# Nanobody design against a Roseomonas mucosa integrase DNA-binding domain-containing protein

Target sequence: MKVRALLAKGEAKRTSDGGNLYLVVTGPETGNWALRYMREGKAREMGLGAAVLDGRGAGLTLAEARDEAARLVRILRDGGDPLAVWIGME

Starting nanobody, numbered sequentially rather than by an antibody scheme: QVQLQESGGGLVQAGGSLRLSCAASGSIYHLYNLDWDRQAPGKQRELVATILILGRTNYADSVKGRFTISRDNAKNTVYLQMNSLKPEDTAVYYCNANAPYEDSKPKRYWGQGTQVTVSS

Modelled complex:
């Protein structure tokens, strides 16, 4: 995935990283990571955080987003609900 | 419907500390992450800290080592501890939380902001 180019272009769209992770661009230099998945027979999309380049700022780099997405996918594969983790961090 | 309410802002001398709170009410169980943003007069809004649903935290370079984001799950509250405050930290601070998209429309909830003023 070419995150720098996608953010610079600023075209409003969702771009897959080849799996459940998507970059959601909403404008020039404005992007968010999202996880797209199936749960209870419905397609769901959840925001993971703002996209940043090279670890600058409070958002997530591609590598950080991939790591977070992998952890969430494991919860889904085990039949869990990643949304439940927000309140009851175990 | 979700409501976010910031509190804890105020006037503080440089070098001082403040703790901001972002209390959530309503159906917050499905929120994914909470961000703290700030906006000074005449400047663009800046994302300063984020805490993700699995506990990862990230910070803007300008606040690393000085600010700490945390959460209290029992109170549905996220905090921003701000230490070693500088005049450049003067801004309105906003919390913002992401929720699952519905019908491909992003869902985002914003608080109304709390003023932080750091005097010399």

All structures and binding effects here are model predictions, and experiments might show otherwise.

## CDR1 and the hydrophobic tip of CDR2

The first candidate combined Y29S and N33R, and its predicted binding was worse than that of the starting design. Binder Y29 had rested against target L83 and I87, while N33 only grazed target G47, L48, G49 and W86. The candidate could not be placed reliably on the target, so its new contacts were unknown. Either the loss of the aromatic ring or the arrival of a long, charged side chain could have been responsible.

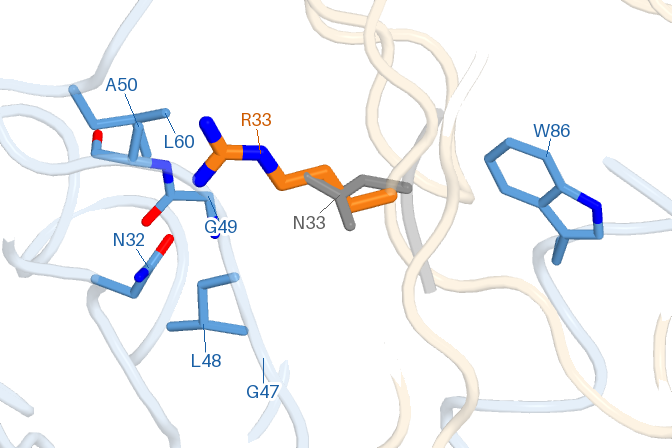
N33R overlaid on the earlier design's pose near target G47, L48, G49 and W86, with the old side chain gray, the new one orange and target residues blue. In every panel, a dashed line is a polar contact in that particular model; a bond that most other predictions lack is treated as absent in the text.

In the L54N variant, predicted recognition of the target was poorer than in the starting design. Binder L54, in CDR2, had lain against R71, L72 and I75 on a target helix. No dependable pose emerged with asparagine, whose polar amide was probably a poor replacement for leucine on this largely hydrophobic surface.

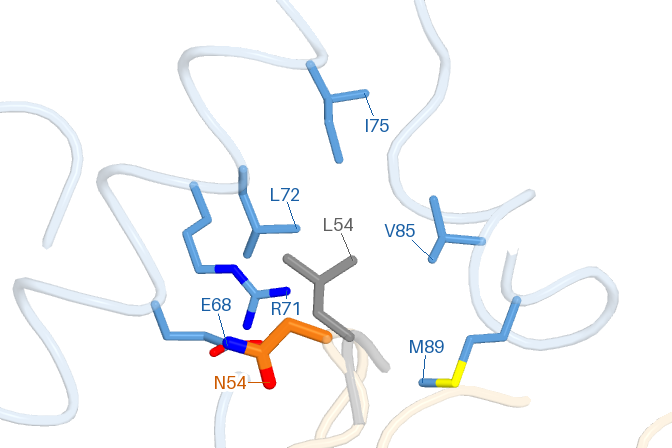
L54N overlaid on the earlier design's pose beside target R71, L72 and I75.

For the L31I variant, the predicted strength of binding grew. In CDR1, leucine had only brushed target W86, whereas isoleucine settled against it, suggesting that branching nearer the backbone suited the indole ring. In CDR3, binder P106 gained contact with target E45, while Y101 lost its contact and backbone hydrogen bond with that residue. This candidate became the working design.

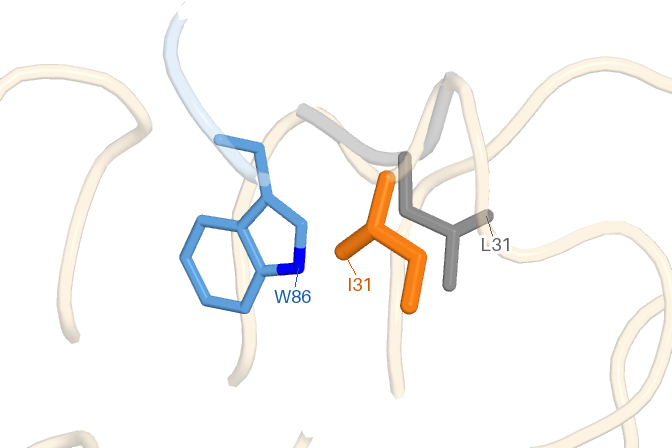
L31I beside target W86.

Binding after L54K was predicted to be far worse than that of the working design. The binder's leucine had been touching target E68, R71, L72, I75 and V85, and the lysine candidate had no trustworthy pose. A positive charge among hydrophobic residues and beside target R71 was plausibly costly, even with E68 nearby. Together with L54N, this pointed to a need for a nonpolar side chain.

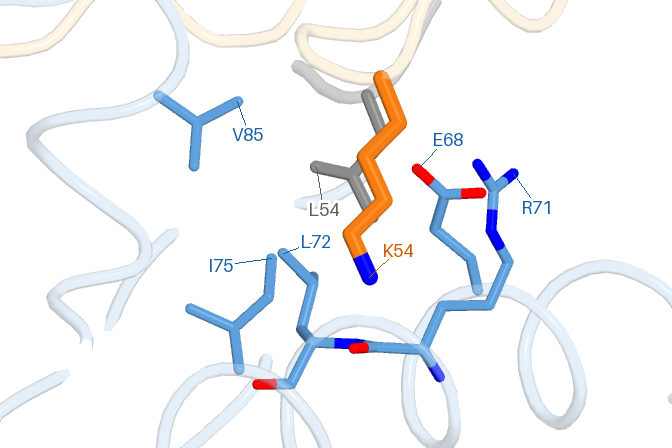
L54K overlaid on the earlier design's pose among target E68, R71, L72, I75 and V85.

In the I53L variant, computed recognition was about equal to that of the working design. Isoleucine had contacted target M46, L72, V85 and W86, while leucine leaned on target P82 instead. The backbone of binder L54 gained a hydrogen bond to target R71, and binder N73 lost one to the backbone of target W86. The patch apparently accommodated either isomer, and I53 stayed.

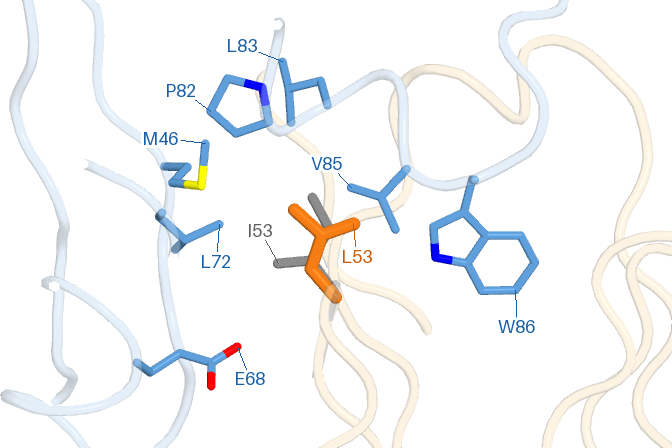
I53L among target M46, L72, P82, V85 and W86.

## CDR1 along the target strand and W86

For the Y32L variant, predicted binding weakened. Binder Y32 had covered target M46, G47 and L83 and hydrogen-bonded to the backbone of target E45. Leucine kept M46 and L83 but lost G47 and the hydrogen bond. Other losses included the contact of binder H30 with target L83, although binder P100 now reached that residue. Hydrophobicity alone seemed unable to replace tyrosine's broad, hydroxyl-bearing ring.

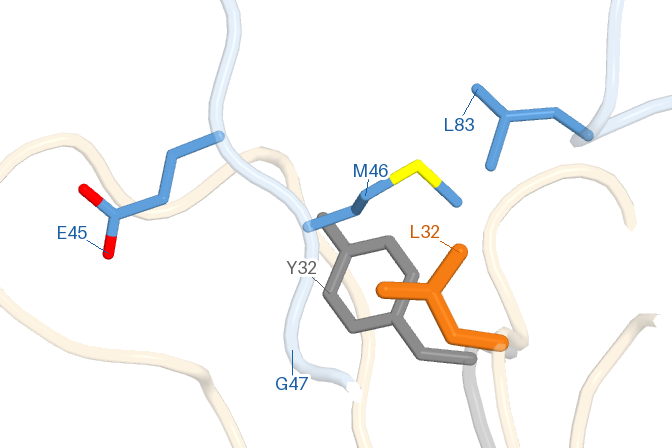
Y32L beside target E45, M46, G47 and L83.

Modelled binding after I31Q was worse than that of the working design. Glutamine made only glancing contact with target W86, and binder framework residue V78 also lost touch with that tryptophan. New hydrogen bonds from binder N33, Y59 and D61 to the target backbone did not compensate. As with L31I, the result appeared to follow how closely position 31 fitted against W86.

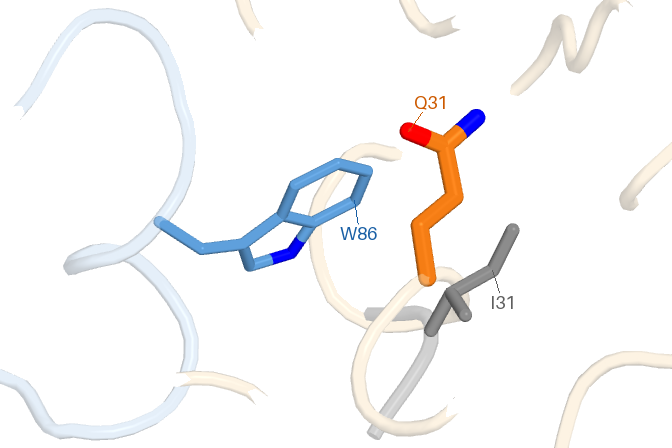
I31Q beside target W86.

## The CDR2 flank and neighboring positions

In the candidate carrying N58K and P100S, predicted recognition was greatly improved over the working design. Binder N58 had touched target A58 and hydrogen-bonded to target E64 and the backbone of G59. Lysine kept the A58 and G59 interactions, lay along E64 and formed a salt bridge with it. Binder R56 shifted its own salt bridge from target E68 to E64, and binder Y29 gained a backbone hydrogen bond with target G88.

Neither proline nor serine at binder position 100 held a steady target contact. The lysine's charge pairing was the more visible explanation, but serine could have altered CDR3 flexibility, and neither substitution was tested alone. Both entered the working design.

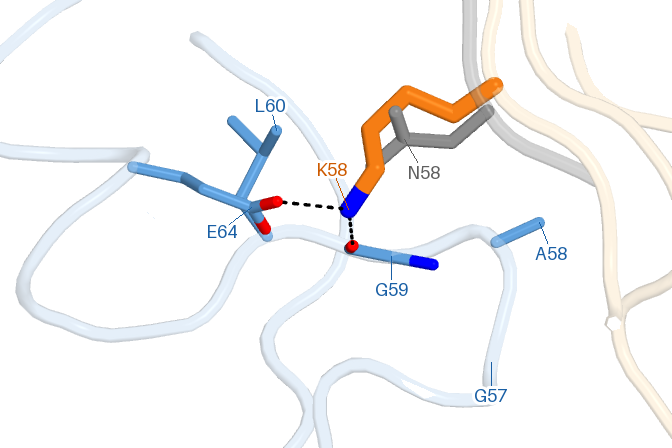
N58K beside target A58, G59 and E64.

For the L34M variant, the predicted strength of binding was essentially unchanged. Methionine reached target W86, which the binder's leucine had only skimmed. Extra contact with this tryptophan therefore did not guarantee a gain, and L34 was retained.

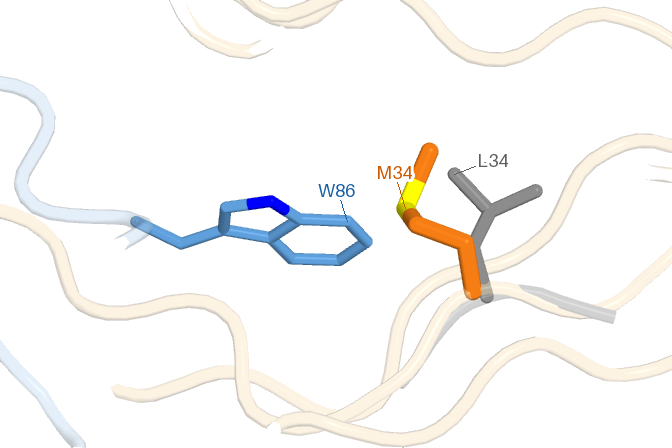
L34M beside target W86.

With Y32D and K58R together, binding was expected to be worse than that of the working design. Aspartate stayed against target M46 and G47 and hydrogen-bonded to the G47 backbone, but lost tyrosine's contact with L83. Arginine preserved lysine's bonds to target G59 and E64. Binder R56 moved from target E64 back to E68, close to the like charge of target R71. Given Y32L, losing the ring was a reasonable suspect, although the two substitutions could not be separated.

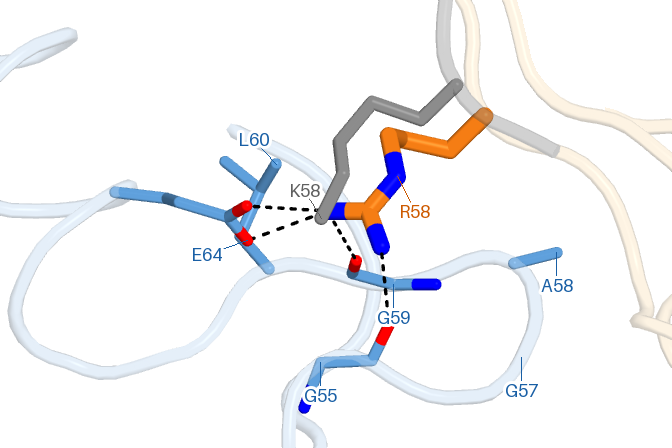
K58R beside target A58, G59, L60 and E64.

In the N33Y variant, predicted recognition was improved over the working design. Asparagine had hardly reached target G49, but tyrosine lay across target G47, L48 and G49. Glycines leave a strand's backbone exposed, which probably offered the ring a flat surface. In CDR3, binder N98 gained a hydrogen bond to the backbone of target G47, and D103 gained a salt bridge with target R44. Binder N73 also met target W86, while some contacts elsewhere lapsed, including binder L52 with target E68. Y33 was carried forward.

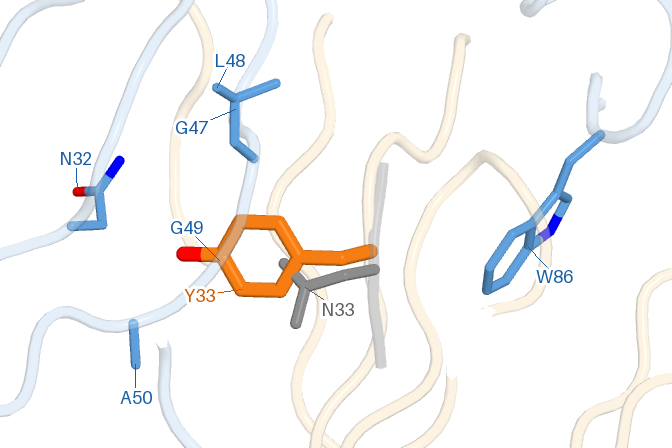
N33Y beside target G47, L48 and G49.

For the Y59I variant, predicted binding held at about the same level. Binder Y59 had sat at the fringe of the target loop containing R56, G57 and A58, and isoleucine was similarly marginal near G57 and A58. There was apparently little interaction to lose, and the working design kept tyrosine.

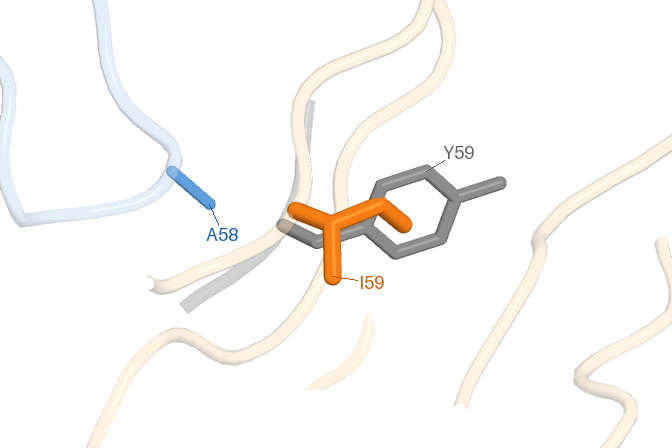
Y59I beside target A58.

Computed binding after R56S was on par with that of the working design. The binder's arginine had rested against target E64 and formed a salt bridge with it, whereas serine only grazed target R71. That bridge seemed dispensable, perhaps because binder K58 already paired with E64. The substitution was not adopted.

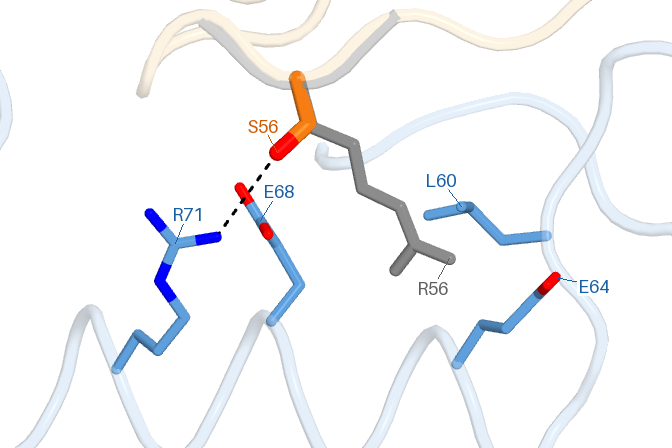
R56S near target E64 and R71.

In the variant with L34I and Y59F, predicted recognition matched that of the working design. Isoleucine made fuller contact with target W86 than leucine had, and phenylalanine stayed as loosely associated with the target's R56–A58 loop as tyrosine. Binder I28 also picked up target G88. The result agreed with the earlier tolerance at both positions, and neither substitution was kept.

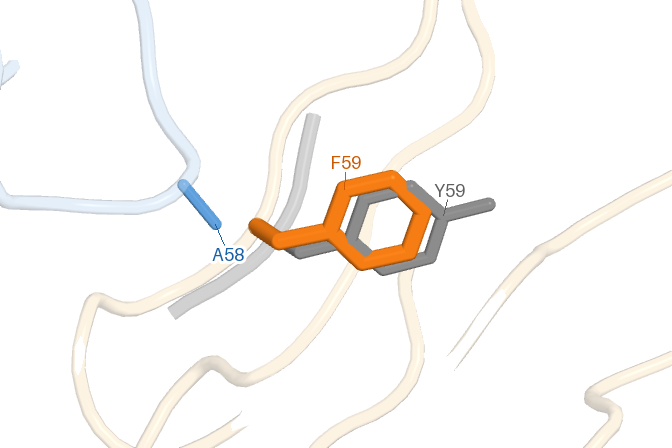
Y59F beside target A58.

## Contacts along the target's G47–G49 strand and around E64

For the Y33G variant, the predicted strength of binding fell sharply. Glycine had no steady target contact where tyrosine had covered G47, L48 and G49, and binder N98 lost its hydrogen bond to the backbone of target G47. New hydrogen bonds from binder Y32 to target E45 and from binder R108 to target N32 did not make up for this. Removing the ring likely left the strand uncovered and may also have loosened CDR1.

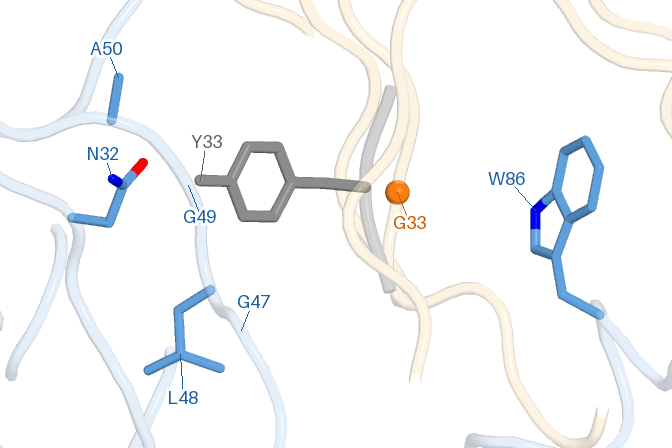
Y33G beside target G47, L48 and G49.

Binding after R56L was predicted to be comparable to that of the working design. Leucine gave up the salt bridge with target E64 and only lightly touched target L60 and E68. With both a small polar and a hydrophobic replacement tolerated, binder position 56 appeared to contribute little in this background. Arginine remained.

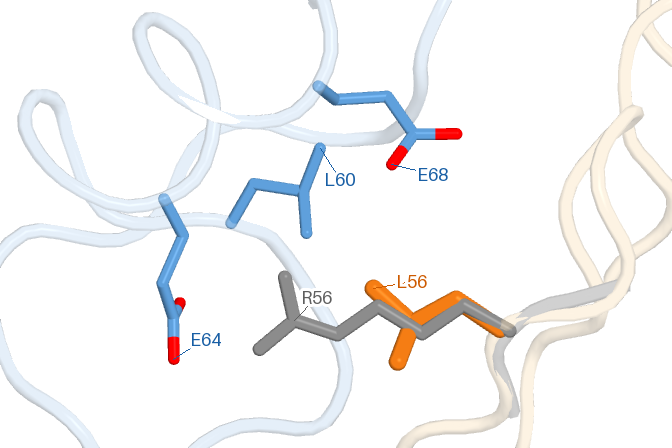
R56L near target L60, E64 and E68.

In the candidate with K58G and Y59I, modelled recognition was poorer than in the working design. Glycine lost lysine's salt bridge with target E64 and its hydrogen bond to the G59 backbone, keeping only a faint contact with A58. Isoleucine again remained peripheral. Because Y59I alone had made little difference to the same working design, the decline most likely came from removing the lysine.

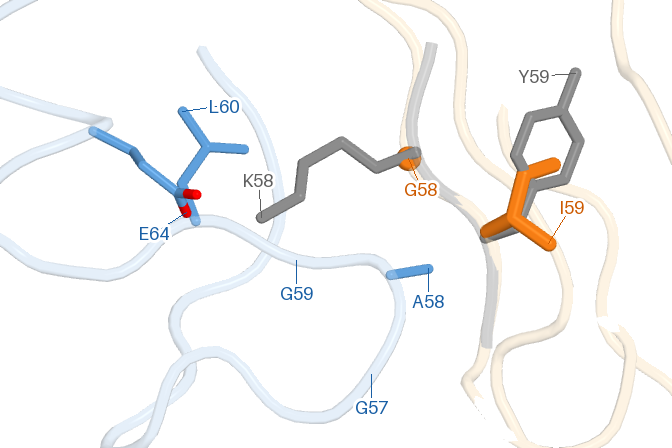
K58G and Y59I near target G57, A58, G59 and E64.

For the Y33P variant, predicted binding declined. Proline touched target G47 but lacked tyrosine's reach to L48 and G49. Neighboring binder Y32 moved from target M46 and G47 to W86, and binder N98 again lost its hydrogen bond to G47. The partial contact may explain why the drop was smaller than with glycine, although proline's compact ring seemed no substitute for a broad aromatic one.

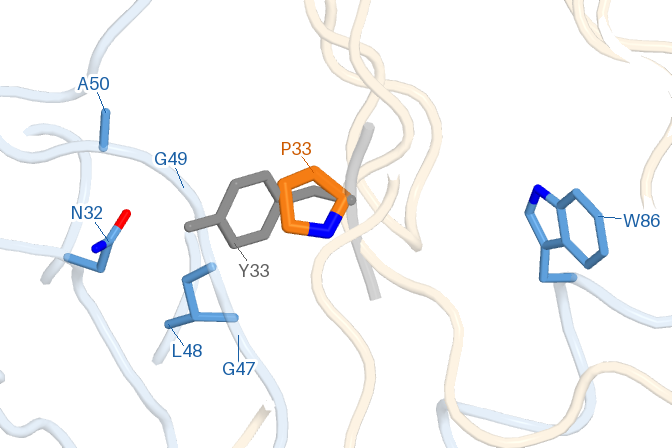
Y33P beside target G47, L48 and G49.

## The complete interface

The best design overall carried L31I, N33Y, N58K and P100S. Its predicted binding was far better than that of the starting nanobody, and its interface was modelled with confidence.

Final sequence: QVQLQESGGGLVQAGGSLRLSCAASGSIYHIYYLDWDRQAPGKQRELVATILILGRTKYADSVKGRFTISRDNAKNTVYLQMNSLKPEDTAVYYCNANASYEDSKPKRYWGQGTQVTVSS

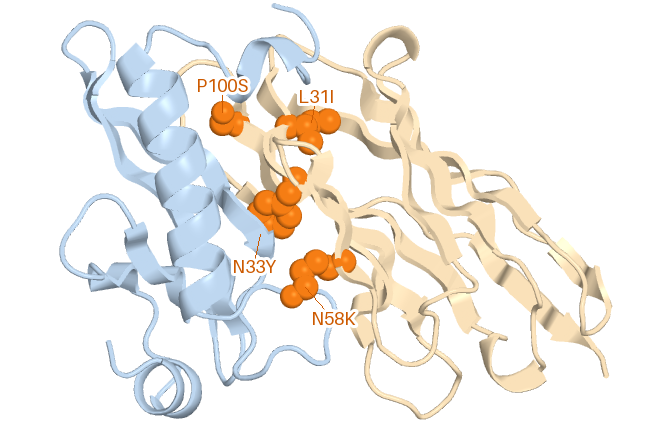
The whole final complex, with the target pale blue, the binder pale orange and side chains that differ from the start shown as orange spheres.

The predictions favored aromatic coverage of the target's M46–G49 strand, with tyrosine at binder position 32 spanning M46, G47 and L83, and tyrosine at 33 lying over G47, L48 and G49. They also favored hydrophobic side chains on the adjoining surface: isoleucine at binder position 31 against target W86, isoleucine or leucine at 53 near target P82, and leucine at 54 against target R71, L72 and I75. At binder position 58, they supported a long, positively charged side chain, with lysine reaching both target E64 and the G59 backbone.

Binder positions 34, 56 and 59 tolerated the replacements tried, and the separate effects of substitutions at 29 and 100 remained unresolved. The predictions argued against polar or charged residues at binder position 54, glutamine at 31, giving up the aromatic ring at 32 or 33, and removing the side chain at 58.